# Nanobody variants against an exposed strand of a Bacillaceae late competence protein

An exposed β-strand poses a mixed chemical problem. Its backbone offers hydrogen bonds only to a well-aligned partner, its nonpolar side chains invite burial, and any charged neighbors need polar partners to replace the water they lose. The site examined here, on a late competence protein from Bacillaceae, combined all of these features.

Target sequence, possibly a single domain of the protein: MSSTTITPQEAELIAKQVKEQLILAQHVAIAHNRNVHIRVDQDTKEFRIRFAIGGDYLVVPFQHSSMLFERMTIFPNSIYFLPNGHPGVSGSFSLRIGDHKYQYTVYLGKGMVAYRKM

Starting nanobody (VHH) sequence: QVQLQESGGGLVQPGGSLRLSCAASGFSISDAGMSWVRQAPGEGREWVSYISATGKLTYYADSVKGRFTIARDNVKNTLYLLMDSLKSDDTAVYYCARPLAIIVGSLSGVGVLVWGQGTQVTVSS

Predicted structure:
């Protein structure tokens, strides 16, 4: 049986967790007074929160093998947060989880991150 | 029911080697990052090693780097810790774990989904 089958409820939980990971990255930047970068590694299937100098801070394994991040206006690896918590870039990307798809938007200003099911 | 069960612990002389195994049931380790954690008598837990679901990303605590190797066998649904050049400081109960995330500096797991039962490793002459 393929591990790519997923319920809508399970997919929504994962989608919410990805938003929380972005918000966490913002809080890490503030708490440590450092730039914090998002790195999605689709080969290792990990979402990473990293300092520009000093490397990975937090490693979050993908919660489902079918997860795939895709560029819309940005890819997640373009995202970083400044020490004051403001994002250094704005834009949107998508996440596929099985046959479900979610759009995430990073807004300039105090780190507003929103998502919706597509 | 989700479980992790360690085995392969025992008594070994300094400089010796052991291979620990962690058999998973109720979930596939192919979908999970996995960790080894140890706890020496009277001490807190020390996060020893992490391996990604694909095996392409590994981390080791400085205290074991170069001596221990984490490995996975997705067909057998089993995690391994290959321990070489063992020292008395390695004496501990060793657990495998499935963390939701790890903090890389400490290798500490955040939100551990599953803990193993533990296997005792004793390094003494």
């Amino acid at each position: 049986m393929s591990s790519t089958t997923i319920t809508p409820q399970e997919a929504e939980l994962i989608a919410k967790q990805v938003k929380e990971q972005l918000i966490l990255a913002q809080h890490v930047a503030i708490a440590h007074n450092r730039n914090v970068h998002i790195r999605v590694d689709q080969d290792t299937k990990e979402f990473r929160i990293r300092f520009a100098i000093g490397g990975d801070y937090l490693v979050v394994p993908f919660q489902h093998s079918s997860m795939l991040f895709e560029r819309m206006t940005i890819f997640p690896n373009s995202i970083y947060f400044l020490p004051n918590g403001h994002p250094g870039v704005s834009g949107s990307f998508s996440l596929r989880i099985g046959d479900h798809k979610y759009q995430y938007t990073v807004y300039l200003g105090k780190g507003m991150v929103a998502y919706r099911k597509m | 029911q989700v479980q992790l069960q360690e085995s392969g612990g025992g008594l070994v002389q300094p400089g010796g080697s052991l291979r620990l195994s962690c058999a998973a049931s109720g979930f596939s380790i192919s979908d999970a990052g996995m960790s080894w954690v140890r706890q020496a008598p009277g001490e807190g837990r020390e996060w020893v090693s992490y391996i990604s679901a694909t095996g392409k990303l590994t981390y080791y605590a400085d205290s074991v780097k170069g001596r221990f190797t984490i490995a996975r066998d997705n067909v057998k649904n089993t995690l391994y810790l290959l321990m070489d050049s063992l020292k008395s400081d390695d004496t501990a109960v060793y657990y495998c774990a499935r963390p939701l995330a790890i903090i890389v500096g400490s290798l500490s797991g955040v939100g551990v989904l599953v803990w193993g039962q533990g296997t005792q490793v004793t390094v003494s002459s």

All structures and changes in binding described here were predicted by computation, and none was observed experimentally. Residues are numbered sequentially along each chain, without an antibody numbering scheme.

The target presented strand residues Tyr57, Leu58, Val59, Val60 and Pro61, together with Glu46 and Arg48 on another strand and Asp43, Thr44 and Asp56 in loops. In the starting binder, Ile102 and Val104 of the CDR3 loop formed backbone hydrogen bonds with target Val59 and Tyr57, respectively. From the binder's CDR2, Tyr50 hydrogen-bonded to target Glu46, and Tyr59 to target Asp56. Each design was compared with the parent sequence, meaning the best one at that point.

## 1. Mutations at Tyr50, Leu57 and Ala101

With valine in place of Tyr50, aspartate in place of Leu57 and serine in place of Ala101, the nanobody was predicted to bind far more weakly. In the parent sequence, Tyr50 had engaged target Glu46 and Pro61, Leu57 had rested against target Thr44, and Ala101 had touched target Leu58 and Val60. The variant could not be placed reliably on the target. Losing the tyrosine, adding a charge near an acidic surface and making a nonpolar contact polar could each have contributed. The starting sequence was retained.

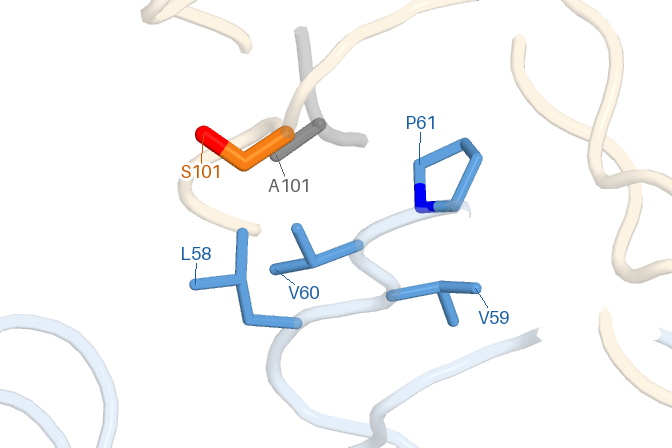
Serine in place of binder Ala101, beside target Leu58, Val59, Val60 and Pro61, with the old side chain in gray, the new one in orange and target residues in blue. In every panel, a dashed line is a polar contact in that particular model; the description keeps to bonds found in a majority of the models.

## 2. Mutation at Ala101

Phenylalanine in place of Ala101 was predicted to boost binding greatly. The alanine had contacted target Leu58 and Val60, whereas the ring lay against Leu58. Elsewhere, binder Asp31 gained a salt bridge with target Lys45 and contact with target Ser65, binder Tyr50 settled against target Glu46, and binder Thr54 left target Thr44. The larger side chain plausibly buried more nonpolar surface, although these wider adjustments may also have mattered. This design became the parent sequence.

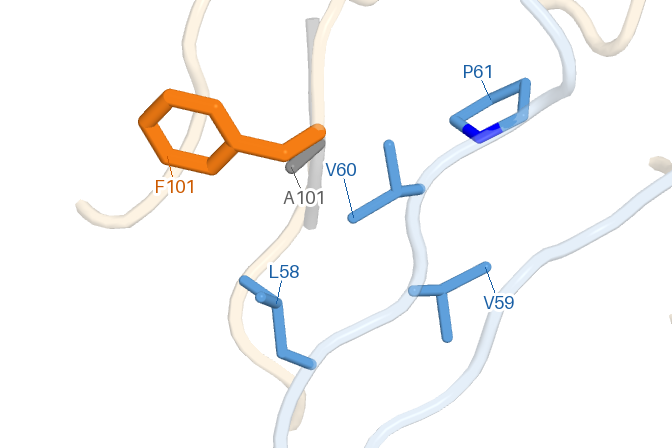
Phenylalanine in place of binder Ala101, with target Leu58, Val59, Val60 and Pro61.

## 3. Mutations at Ser52, Leu100 and Ile103

Predicted affinity was much lower with arginine in place of Ser52, tyrosine in place of Leu100 and valine in place of Ile103. Ser52 had only grazed target Thr44 and Glu46. The arginine pressed against both and formed a salt bridge with Glu46, but also approached the positive charge of target Arg48. Tyr100 leaned on target Gln63, which the leucine had merely brushed, and Val103 kept the contact with target Tyr57. Binder Thr54 gained a hydrogen bond to the backbone of target Asp43. Charge repulsion or added bulk may have outweighed the new contacts, but no mutation was isolated, and none was kept.

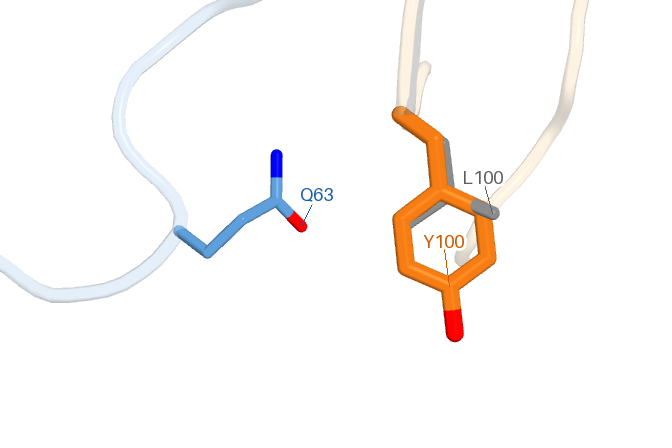
Tyrosine in place of binder Leu100, with target Gln63.

## 4. Mutations at Ile29, Gly33 and Leu57

A design with leucine in place of Ile29, alanine in place of Gly33 and asparagine in place of Leu57 was predicted to bind more tightly. In CDR1, position 29 made no lasting target contact with either side chain, while Ala33 rested on target Pro61, which glycine had scarcely reached. Binder Leu57 had by now lain against target Arg48, whereas Asn57 contacted target Thr44 and hydrogen-bonded to target Glu46. Binder Asp31 lost its interactions with target Lys45 and Ser65. A methyl group beside proline and an amide beside a carboxylate were both reasonable sources of the gain, but could not be separated. All three mutations were carried forward.

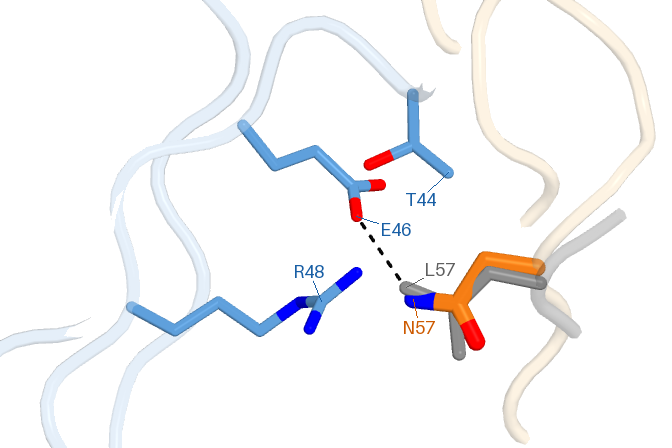
Asparagine in place of binder Leu57, with target Thr44, Glu46 and Arg48.

## 5. Mutation at Ile102

Tryptophan in place of Ile102 was predicted to diminish binding sharply. Like the isoleucine, it touched target Val59 and hydrogen-bonded to its backbone. However, binder Tyr50 lost contact with target Pro61, and binder Tyr59 no longer lay against target Asp56 and Val59. The bulky indole probably disturbed the seating of these tyrosines, and new contacts elsewhere with target Thr44, Leu58 and Ser65 apparently did not compensate. Isoleucine was retained.

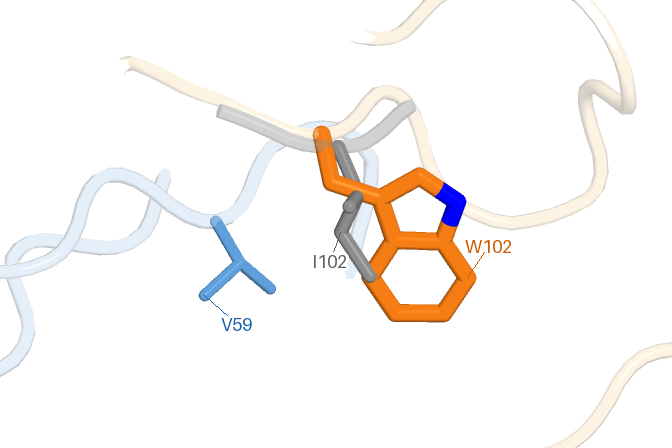
Tryptophan in place of binder Ile102, with target Val59.

## 6. Mutation at Tyr50

The design with isoleucine in place of Tyr50 was predicted to bind far worse. The tyrosine had hydrogen-bonded to target Glu46 while lying against that residue and target Val59 and Pro61. No dependable bound arrangement emerged for the variant. Isoleucine is nonpolar but lacks the flat ring and hydroxyl, which suggested that hydrophobicity alone was insufficient here. The mutation was discarded.

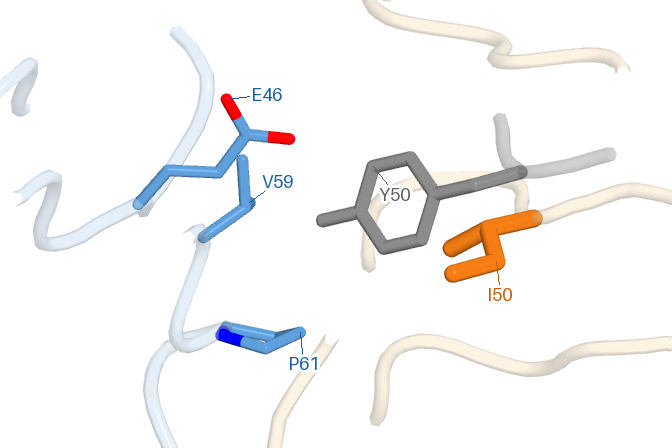
Isoleucine in place of binder Tyr50, with target Glu46, Val59 and Pro61.

## 7. Mutation at Tyr50

Arginine in place of Tyr50 gave a much lower predicted affinity. In principle it could have paired with target Glu46, but the modelled complex was too uncertain to assign contacts. A flexible, charged side chain was probably a poor substitute for a ring seated against target Val59 and Pro61. The parent sequence kept its tyrosine.

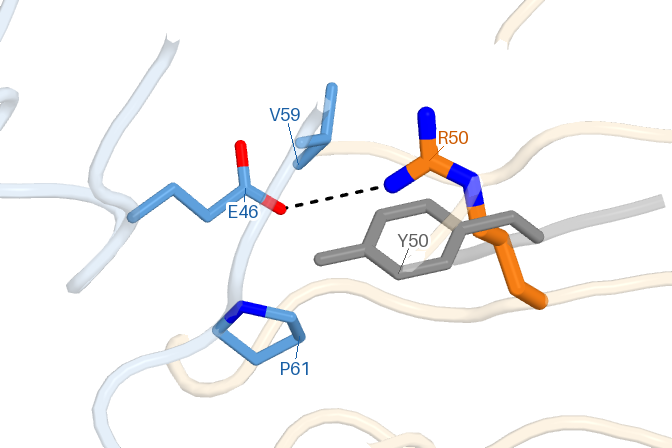
Arginine in place of binder Tyr50, with target Glu46, Val59 and Pro61.

## 8. Mutation at Phe101

Alanine in place of Phe101 left predicted binding essentially unchanged. Both side chains contacted target Leu58 and Val60. Binder Thr54 gained contact with target Thr44 and Lys45, as did binder Val104 with target Tyr57, while some packing against target Val59 and Asp56 was lost. These shifts may have balanced out, and the earlier advantage of phenylalanine appeared to depend on the surrounding sequence. Phe101 stayed in the parent sequence.

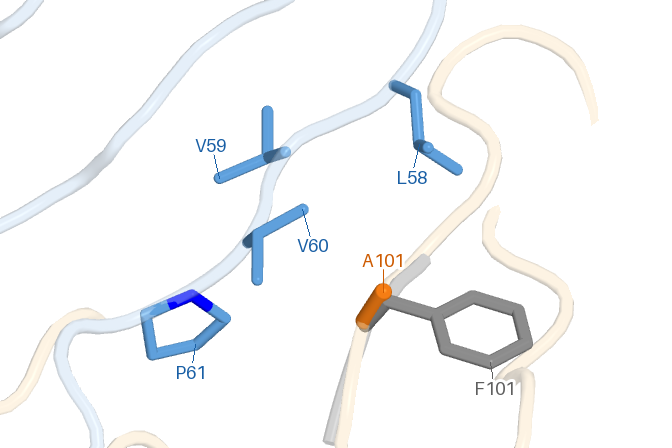
Alanine in place of binder Phe101, with target Leu58, Val59, Val60 and Pro61.

## 9. Mutation at Leu107

With proline in place of Leu107, the nanobody was predicted to bind better. Neither residue at this CDR3 position touched the target consistently, but binder Val104 gained packing against target Tyr57. Because proline restricts backbone rotation, it may have favored a loop shape suited to the target strand, although the contacts did not establish this. The mutation was carried forward.

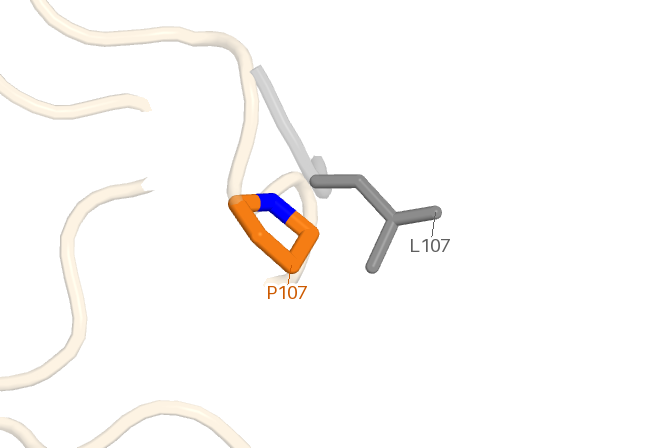
Proline in place of binder Leu107, with no target residue near enough to be drawn.

## 10. Mutation at Phe101

Alanine in place of Phe101, now alongside Pro107, was predicted to diminish binding. Phenylalanine had spanned target Leu58 and Val60, whereas alanine reached only Val60. In design 8 alanine had kept both, so the loss of target Leu58 was a plausible reason for the different result. Phenylalanine was retained.

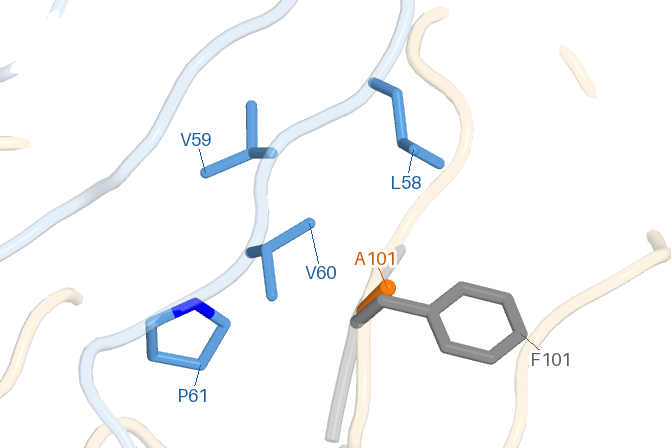
Alanine in place of binder Phe101, shown beside target Leu58, Val59, Val60 and Pro61.

## 11. Mutations at Ala33, Tyr50 and Ile102

Phenylalanine in place of Ala33, tryptophan in place of Tyr50 and phenylalanine in place of Ile102 together made predicted affinity far lower. The original residues had clustered around target Val59 and Pro61, with Tyr50 also bonded to target Glu46. The variant had no trustworthy placement. Enlarging all three probably overcrowded this region, though their individual effects remained unknown. The parent sequence was unchanged.

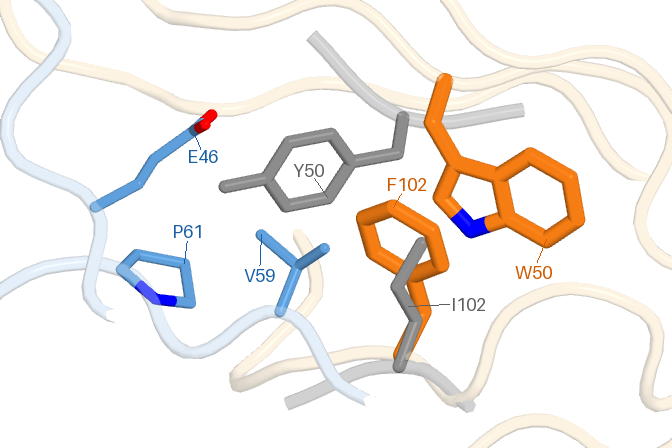
Tryptophan in place of binder Tyr50 and phenylalanine in place of binder Ile102, with target Glu46, Val59 and Pro61.

## 12. Mutation at Pro99

The design carrying tyrosine in place of Pro99 was predicted to bind much more weakly. The proline had made only glancing contact with target Pro61, and the variant gave no well-defined complex, so contacts did not explain the result. Proline may have shaped the base of CDR3, or the space may have been too small for tyrosine. Pro99 was kept.

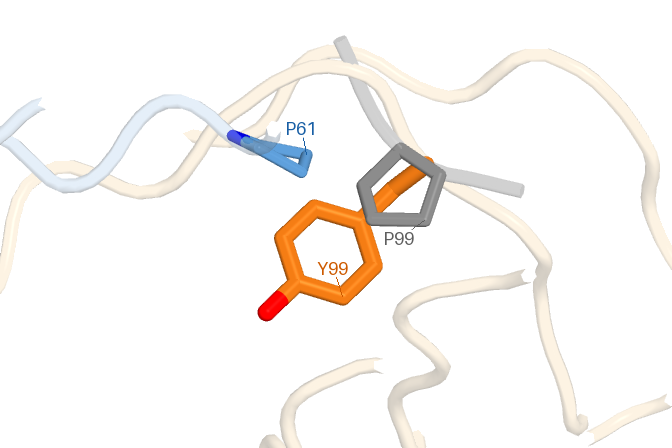
Tyrosine in place of binder Pro99, with target Pro61.

## 13. Mutation at Ile102

Asparagine in place of Ile102 was predicted to diminish binding greatly. Isoleucine had lain against target Val59 and paired with its backbone. Asparagine made no persistent target contact, and the binder shifted position. Although asparagine has the same backbone groups, the pairing was lost, suggesting that a nonpolar side chain helped hold this segment against the strand. The mutation was not adopted.

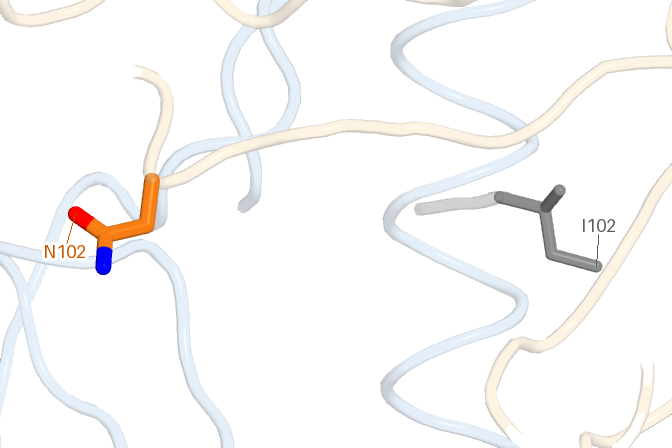
Asparagine in place of binder Ile102, with the old binder laid onto the new pose and no target residue near enough to be drawn.

## 14. Mutations at Asn57, Arg98 and Ile102

With arginine in place of Asn57, threonine in place of Arg98 and tyrosine in place of Ile102, the design was predicted to bind far worse. Asn57 had engaged target Thr44 and Glu46, Ile102 had paired with target Val59, and Arg98 had made no stable target contact. The variant's position was unresolved. Bulk at position 102 would have been consistent with design 5, but a positive charge near target Arg48 or altered support for CDR3 could also have contributed. None of the mutations was kept.

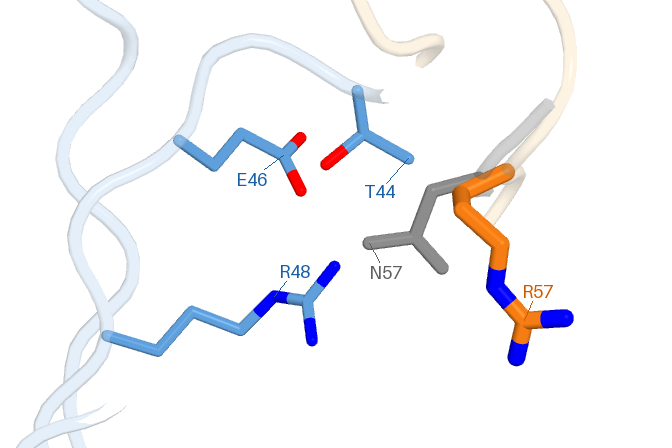
Arginine in place of binder Asn57, with the variant laid onto the earlier design's pose beside target Thr44, Glu46 and Arg48.

## 15. Mutations at Asn57, Thr58 and Phe101

Phenylalanine in place of Asn57, lysine in place of Thr58 and alanine in place of Phe101 gave a much lower predicted affinity. Phe57 contacted target Thr44 and Arg48 but could not reproduce the asparagine's hydrogen bond to target Glu46. Binder position 58 had no consistent target contact before or after, and binder Lys56 gained contact with target Thr44. Ala101 again touched target Val60 but not Leu58. That mutation alone had cost less in design 10, so the CDR2 mutations probably added to the penalty. The parent sequence was retained.

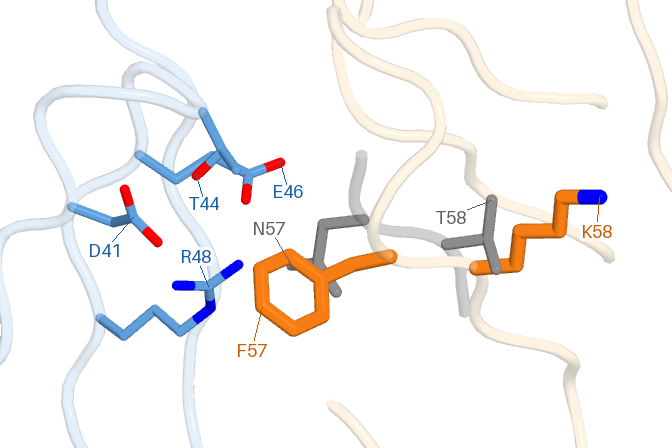
Phenylalanine in place of binder Asn57 and lysine in place of binder Thr58, with target Asp41, Thr44, Glu46 and Arg48.

## The best design and the preferences of the site

Design 9 was the best of the series and was predicted to bind far more tightly than the starting nanobody, with a confidently modelled interface. It differed from the start by carrying Leu29, Ala33, Asn57, Phe101 and Pro107.

Final sequence: QVQLQESGGGLVQPGGSLRLSCAASGFSLSDAAMSWVRQAPGEGREWVSYISATGKNTYYADSVKGRFTIARDNVKNTLYLLMDSLKSDDTAVYYCARPLFIIVGSPSGVGVLVWGQGTQVTVSS

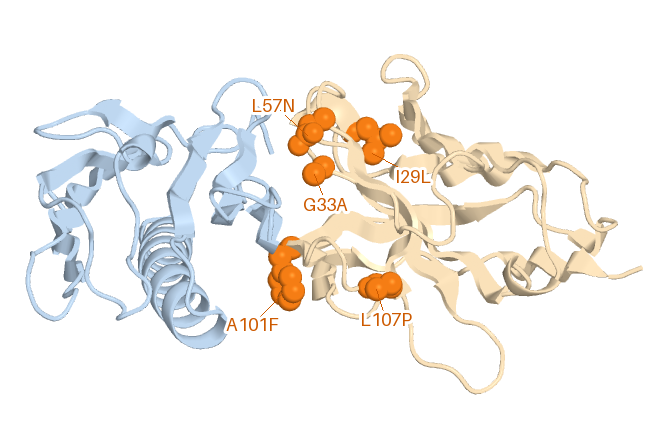
The whole final complex, with the target in pale blue, the binder in pale orange and side chains that differ from the start as orange spheres.

The predictions favored a binder that paired its CDR3 backbone with target Val59 and Tyr57 through Ile102 and Val104, and covered that strand with nonpolar side chains of suitable size. Isoleucine suited binder position 102, where both bulky tryptophan and polar asparagine fared badly. Phenylalanine at binder position 101 covered target Leu58 and Val60, although its advantage over alanine depended on context. Proline was preferred at binder positions 99 and 107, possibly for loop shape.

Toward the target's acidic residues, the predictions favored neutral hydrogen-bond donors. Binder Tyr50 was the clearest case, bonding to target Glu46 while covering target Val59 and Pro61. Binder Tyr59, which was never varied, bonded to target Asp56. Binder Asn57 beside target Glu46 and the small Ala33 against target Pro61 were supported only as part of a combined change. The modelled results argued against replacing Tyr50 or Pro99 and against crowding larger rings around target Val59 and Pro61. More tentatively, they also disfavored placing arginine near target Glu46, where the target's own Arg48 lay close by.